The target was a probable redox protein of the C_GCAxxG_C_C family, from Bacillota: MSKHLDIAKEERTNGPANCCQAVILAYADEIGLSREQAMKLGSNFGAGMKCGSVCGAITGGLMVTGMLGKDGNEFRKAMKDSHGGFIDCKDLLKASAEKGEDKKTHCDGLIFDAVKLIED

The starting binder was a 92-residue minibinder: NSNIDILMEKLIKKINIVIEVVKKIPPTELMLEKDPKEFIETLKNLREALRKKDIKKIKKYISDALHYAQFYEDEDIKELSNYMIKLHAELR

The site on the target combined loop residues, including G15, P16, A47 and G52, with helical stretches around R12 to N14, K90 to A97, and K103 to C107. All structures and binding changes described here came from computation, and none was measured in the lab.

The binder's third helix supplied much of the starting interface. Its S63 hydrogen-bonded to the backbone of target R12 and G15, and its Q70 to that of target A47. Binder L66 rested on target P16, with H67 and F71 further along the same helix. The binder's L30, L32 and D35 gathered around target K103, while H88, on its fourth helix, met target N14 to P16. Each step was compared with the baseline, meaning the best design up to that point.

## Step 1: F71L

The F71L variant was predicted to bind the target worse. In the baseline, binder F71 lay against target A47, L93 and K103. With leucine there, the complex could not be placed reliably, so no new contacts could be read. Leucine is hydrophobic but smaller, and may have been unable to fill the space occupied by the flat ring. F71 was kept.

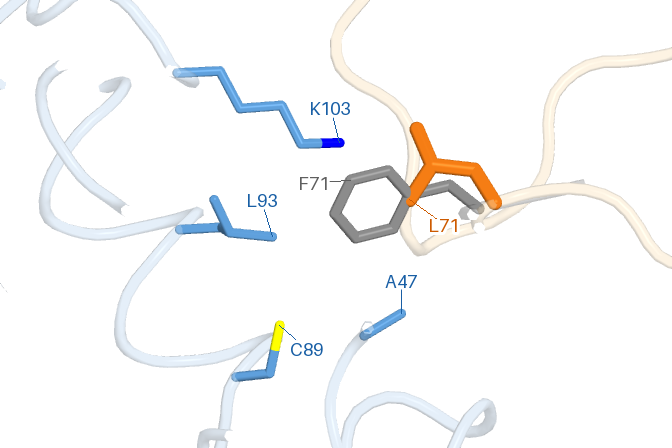
F71L near target A47, C89, L93 and K103, with the old side chain in gray, the new one in orange and target residues in blue. Here and below, any dashes link polar atoms that lie close in one sampled model; the discussion ignores those that don't recur across predictions.

## Step 2: H67F

The binder was altered by H67F, and its predicted grip tightened. Both rings lay against target K103, K104 and C107. Lysine carries a long hydrocarbon stem beneath its charge, and such stems, together with a cysteine, plausibly suited phenylalanine better than the more polar histidine.

Nearby, binder M31 reached target K103, and binder L32 moved from target K103 to K94. Target K103 also lost its backbone hydrogen bond with binder L30 and its salt bridge with binder D35. H67F entered the baseline.

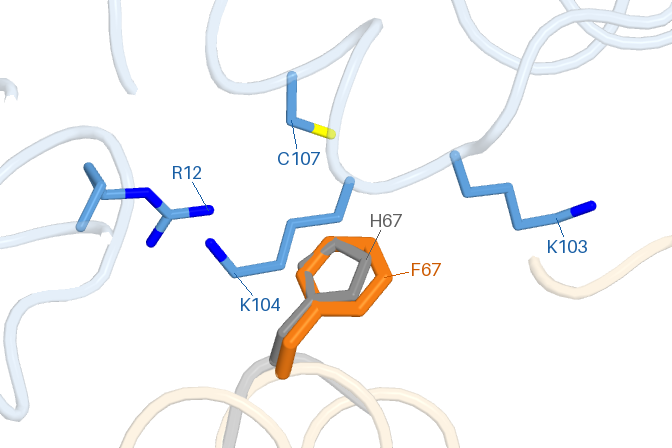
H67F beside target R12, K103, K104 and C107.

## Step 3: F67L

When F67L was applied, the modelled association weakened. Leucine still touched target K103, K104 and C107, and binder L32 and D35 returned to target K103, restoring the salt bridge, while the new M31 and L32 contacts from step 2 disappeared. Keeping the same partners was thus not enough, perhaps because a branched side chain covered them less fully than a ring. F67 stayed.

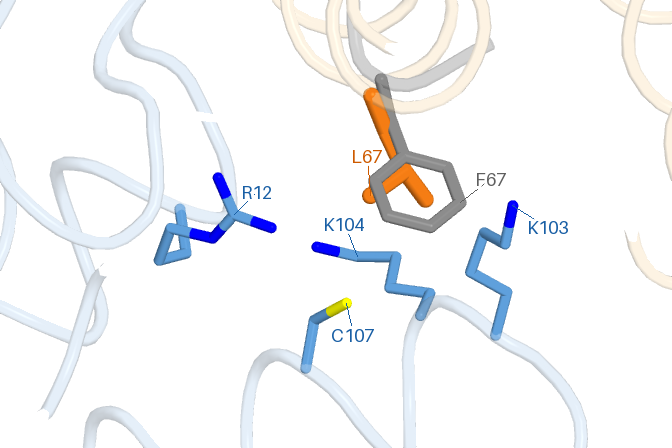
F67L with target R12, K103, K104 and C107.

## Step 4: H88Y

For predicted binding, H88Y was harmful. Binder H88 had hydrogen-bonded to the backbone of target N14 while resting on G15 and P16. Tyrosine touched all of these but made no such bond. Its hydroxyl sits at the far tip of the ring, probably out of position to replace a histidine nitrogen. The swap was dropped.

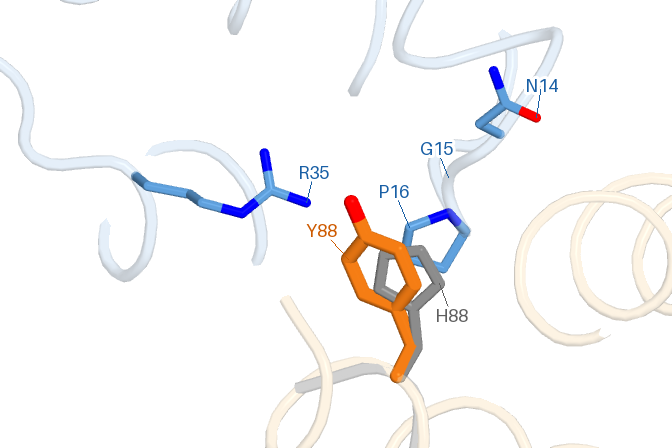
H88Y near target N14, G15, P16 and R35.

## Step 5: H88N

Compared with the baseline, the H88N variant was expected to bind more weakly. No trustworthy arrangement of the complex emerged, leaving the fate of the bond to target N14 unknown. Asparagine can donate a hydrogen bond, but it is shorter than histidine and has no ring to lay over target G15 and P16. Either shortcoming could have mattered, and H88 was retained.

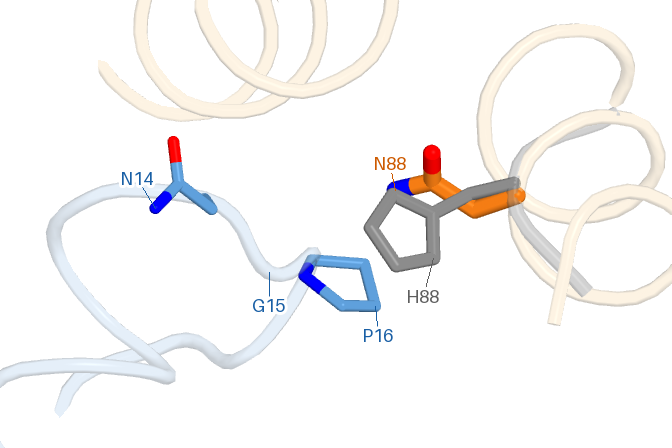
H88N, with the variant laid onto the earlier design's pose, beside target N14, G15 and P16.

## Step 6: E38Q

The E38Q variant was predicted to bind far better. Neither residue at this position in the binder's second helix held a stable contact with the target. In the starting design, however, E38 had been close to target D102, so removing its negative charge may have eased a repulsion. That remained an inference, since the direct contacts did not explain so large a gain.

Elsewhere, binder L30 recovered its backbone hydrogen bond with target K103, and binder L32 left target K94 for A97 and K103. Binder M31 lost touch with target K103, and binder F71 with target L93. E38Q joined H67F in the baseline.

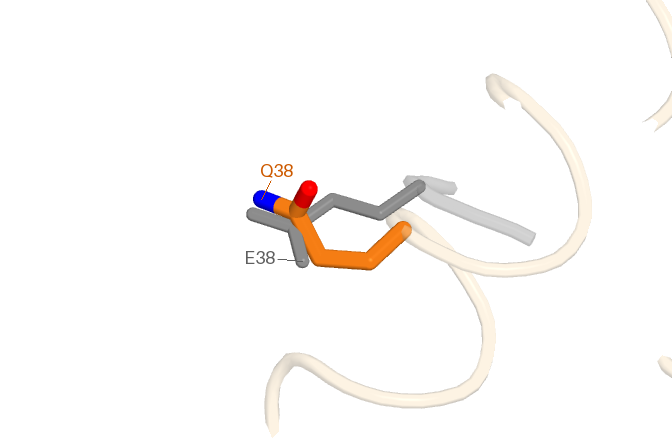
E38Q, with no target residue close enough to be drawn.

## Step 7: K78I

The swap K78I left the predicted grip about as it was. Position 78, in the binder's fourth helix, had no lasting contact with the target as either lysine or isoleucine, consistent with its indifference to the loss of a charge. The baseline was unchanged.

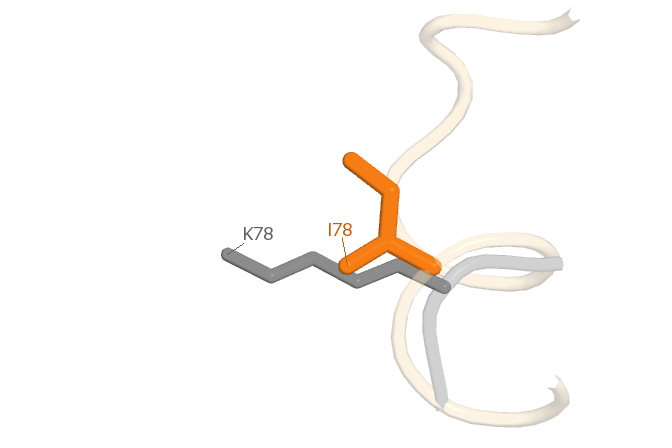
K78I, with no target residue near enough to show.

## Step 8: F67M

With F67M applied, modelled binding weakened sharply. Methionine kept target K103 and K104 but no longer reached C107. New contacts from binder L30 to target C51 and binder L32 to target L93 did not compensate, nor did a salt bridge between binder D64 and target K104. As with leucine, the likely deficit was a broad, rigid face, here compounded by the lost cysteine contact. F67 was kept.

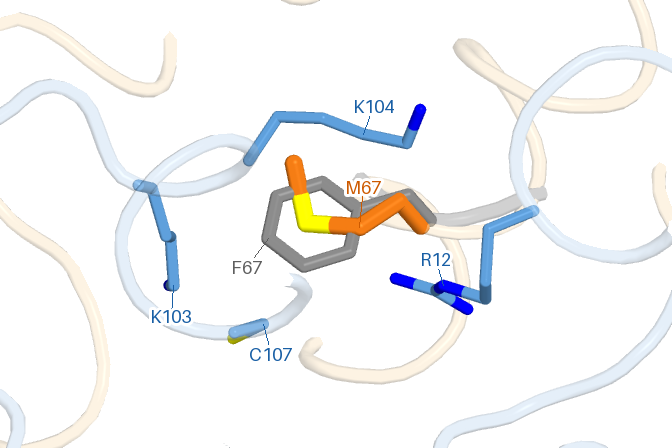
F67M alongside target R12, K103, K104 and C107.

## Step 9: I55V

For predicted binding, I55V was of little consequence. The swap trimmed a methyl group from the binder's third helix, at a position where neither side chain engaged the target consistently. It was not adopted at this step.

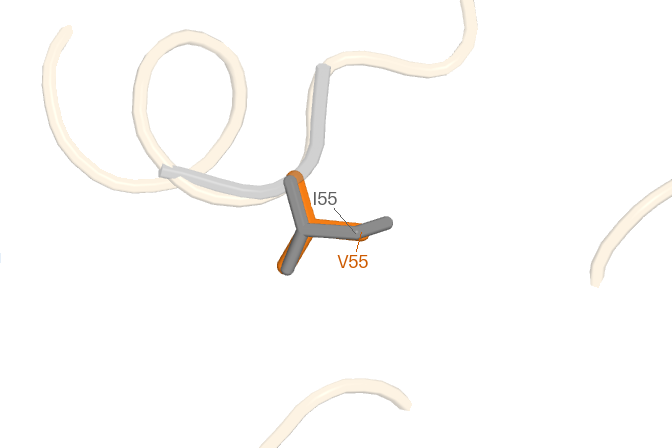
I55V, with no target residue within drawing range.

## Step 10: L66Y+F71L+E73K+R92K

Against the baseline, L66Y+F71L+E73K+R92K was expected to bind far more weakly. Binder Y66 kept the contact with target P16, extended to A17 and N18, and hydrogen-bonded to Q21. Binder Q70 gained a hydrogen bond to target N18, and binder I85 met target P16. Binder position 73 only grazed target K50 with either charge, and R92K removed both a contact and a like-charge pairing with target R35.

On the other hand, binder L71 lost target A47 and only brushed K103. Binder L32 came away from target A97 and K103, and binder D35 no longer lay against K103. The extra contacts near P16 seemed not to repay this loosening. F71L was a suspect, given step 1, but the blame could not be apportioned, and all four swaps were discarded.

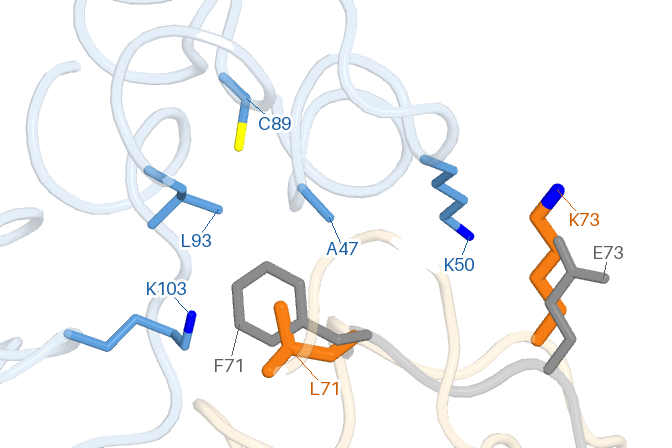
F71L and E73K with target A47, K50, C89, L93 and K103.

## Step 11: H88W

The H88W variant was predicted to bind about as well as the baseline. Tryptophan preserved the hydrogen bond to the backbone of target N14 and covered G15 as well as P16, while binder R92 stopped resting on target R35. Like histidine, and unlike tyrosine or asparagine, tryptophan has a nitrogen donor within a ring, which may be what this position required. With no clear gain, H88 stayed.

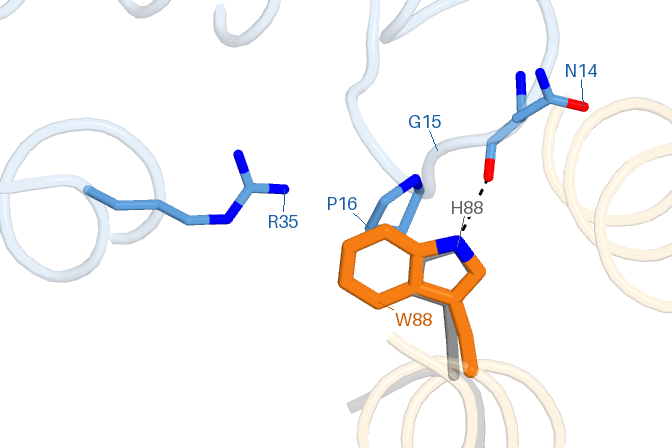
H88W beside target N14, G15, P16 and R35.

## Step 12: F71I

The binder was altered by F71I, and its computed grip loosened. Isoleucine made only glancing contact with target A47 and K103, where phenylalanine had sat firmly. Binder L30 lost target K90 and its backbone hydrogen bond with K103, though it gained C51, and binder D64 formed a salt bridge with target K104. Together with F71L, this suggested that smaller aliphatic residues lacked the necessary reach. F71 remained.

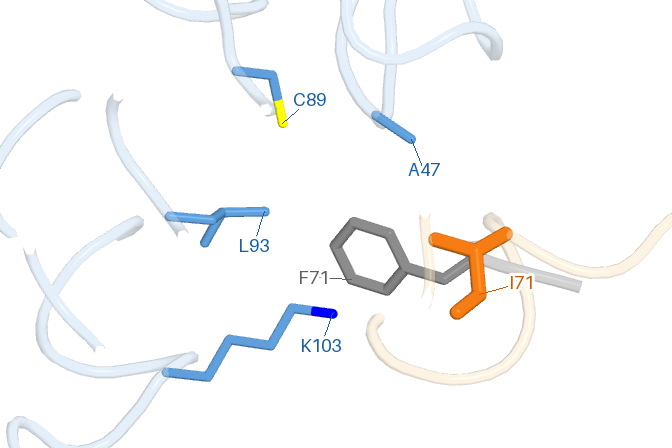
F71I near target A47, C89, L93 and K103.

## Step 13: S2G+I58A+K59I+F67Y

When S2G+I58A+K59I+F67Y was applied, predicted binding weakened. Binder Y67 kept target K103, K104 and C107 and added a hydrogen bond to the K103 backbone. Binder I59 settled against target N14, which lysine had merely skimmed, while binder R92 lost its packing with target R35. Binder positions 2 and 58 stayed clear of the target.

These contacts did not account well for the decline. Burying a hydroxyl at 67 or shrinking I58 within the binder could have been costly, but neither was tested alone. None of the swaps was kept.

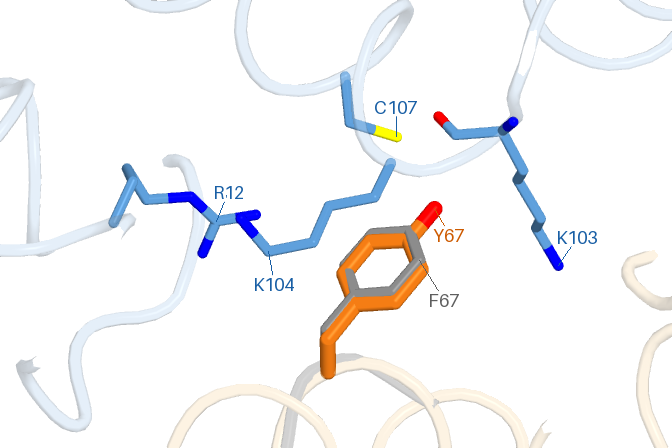
F67Y with target R12, K103, K104 and C107.

## Step 14: I55V+K60H+K78I+E79K

For predicted binding, I55V+K60H+K78I+E79K was beneficial. Binder K60, in the third helix, had scarcely met target T13 and N14, whereas histidine hydrogen-bonded to the T13 backbone. The other swapped positions made no persistent target contact, and I55V and K78I had each been neutral alone. The new bond was a plausible source of the gain, although E79K or the combination could also have contributed. All four swaps entered the baseline.

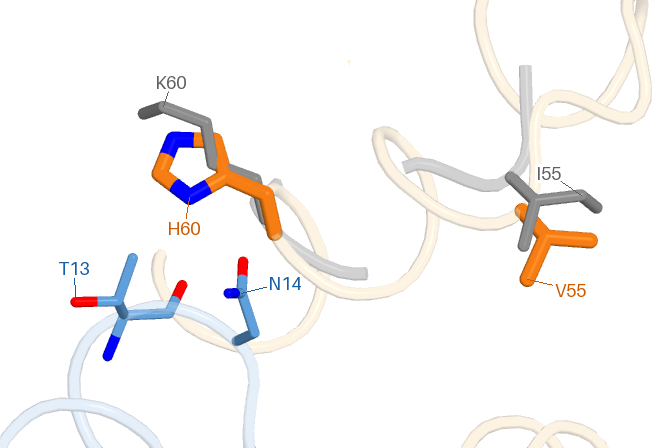
K60H and I55V, shown with target T13 and N14.

## Step 15: L7M+E41Q+H60K+D76E

Relative to the baseline, L7M+E41Q+H60K+D76E was expected to bind more weakly. Restoring lysine at binder position 60 removed the bond to target T13 and left only faint contact with T13 and N14. Binder positions 7, 41 and 76 did not engage the target before or after. This supported a role for H60 without isolating it, and the baseline stood.

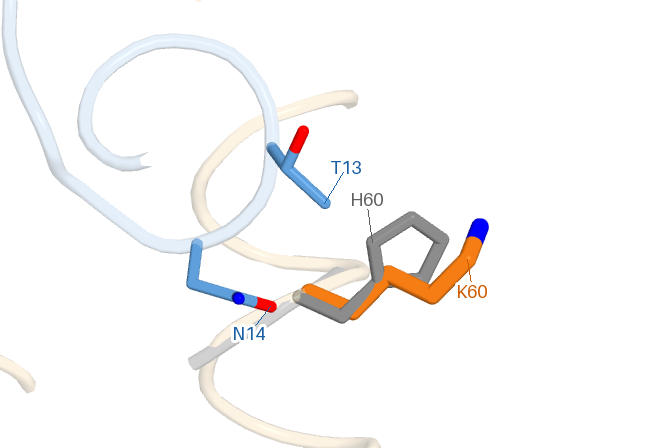
H60K beside target T13 and N14.

## Step 16: E48K

The E48K variant was predicted to bind about equally well. The swap reversed a charge in the binder's second helix, but neither side chain had a regular partner on the target. It was not carried forward.

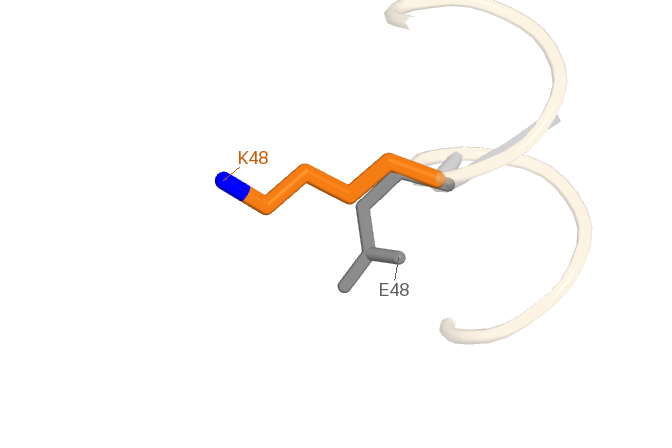
E48K, with no target residue close enough to appear.

## The final design

The best design carried E38Q+I55V+K60H+H67F+K78I+E79K. It was predicted to bind far better than the start, with a confidently modelled interface.

Its sequence was: NSNIDILMEKLIKKINIVIEVVKKIPPTELMLEKDPKQFIETLKNLREALRKKDVKKIKHYISDALFYAQFYEDEDIIKLSNYMIKLHAELR

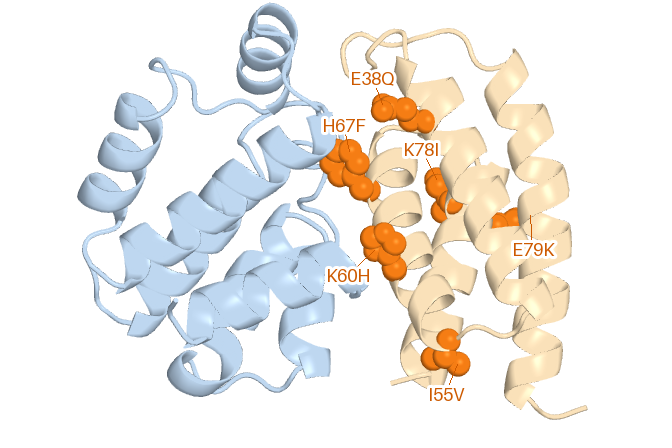
The whole final complex, with the target in pale blue, the binder in pale orange and the side chains that differ from the start as orange spheres.

The predictions favored phenylalanine at binder position 67, against target K103, K104 and C107, and at 71, against target A47 and K103. Aliphatic replacements fared worse at both. At binder position 88 they favored a ring able to hydrogen-bond to the target N14 backbone, namely histidine or tryptophan, over tyrosine or asparagine. Neutral glutamine was strongly preferred to glutamate at binder position 38, and histidine at 60, bonding to the target T13 backbone, was favored more tentatively.

The remaining interface rested on binder L30, L32 and D35 around target K103, binder D64 on target K104, binder L66 on target P16, and the bonds from binder S63 and Q70 to the target backbone. Overall, the predictions favored keeping these supports and avoiding any trade of the aromatic rings at 67 and 71 for extra contacts elsewhere.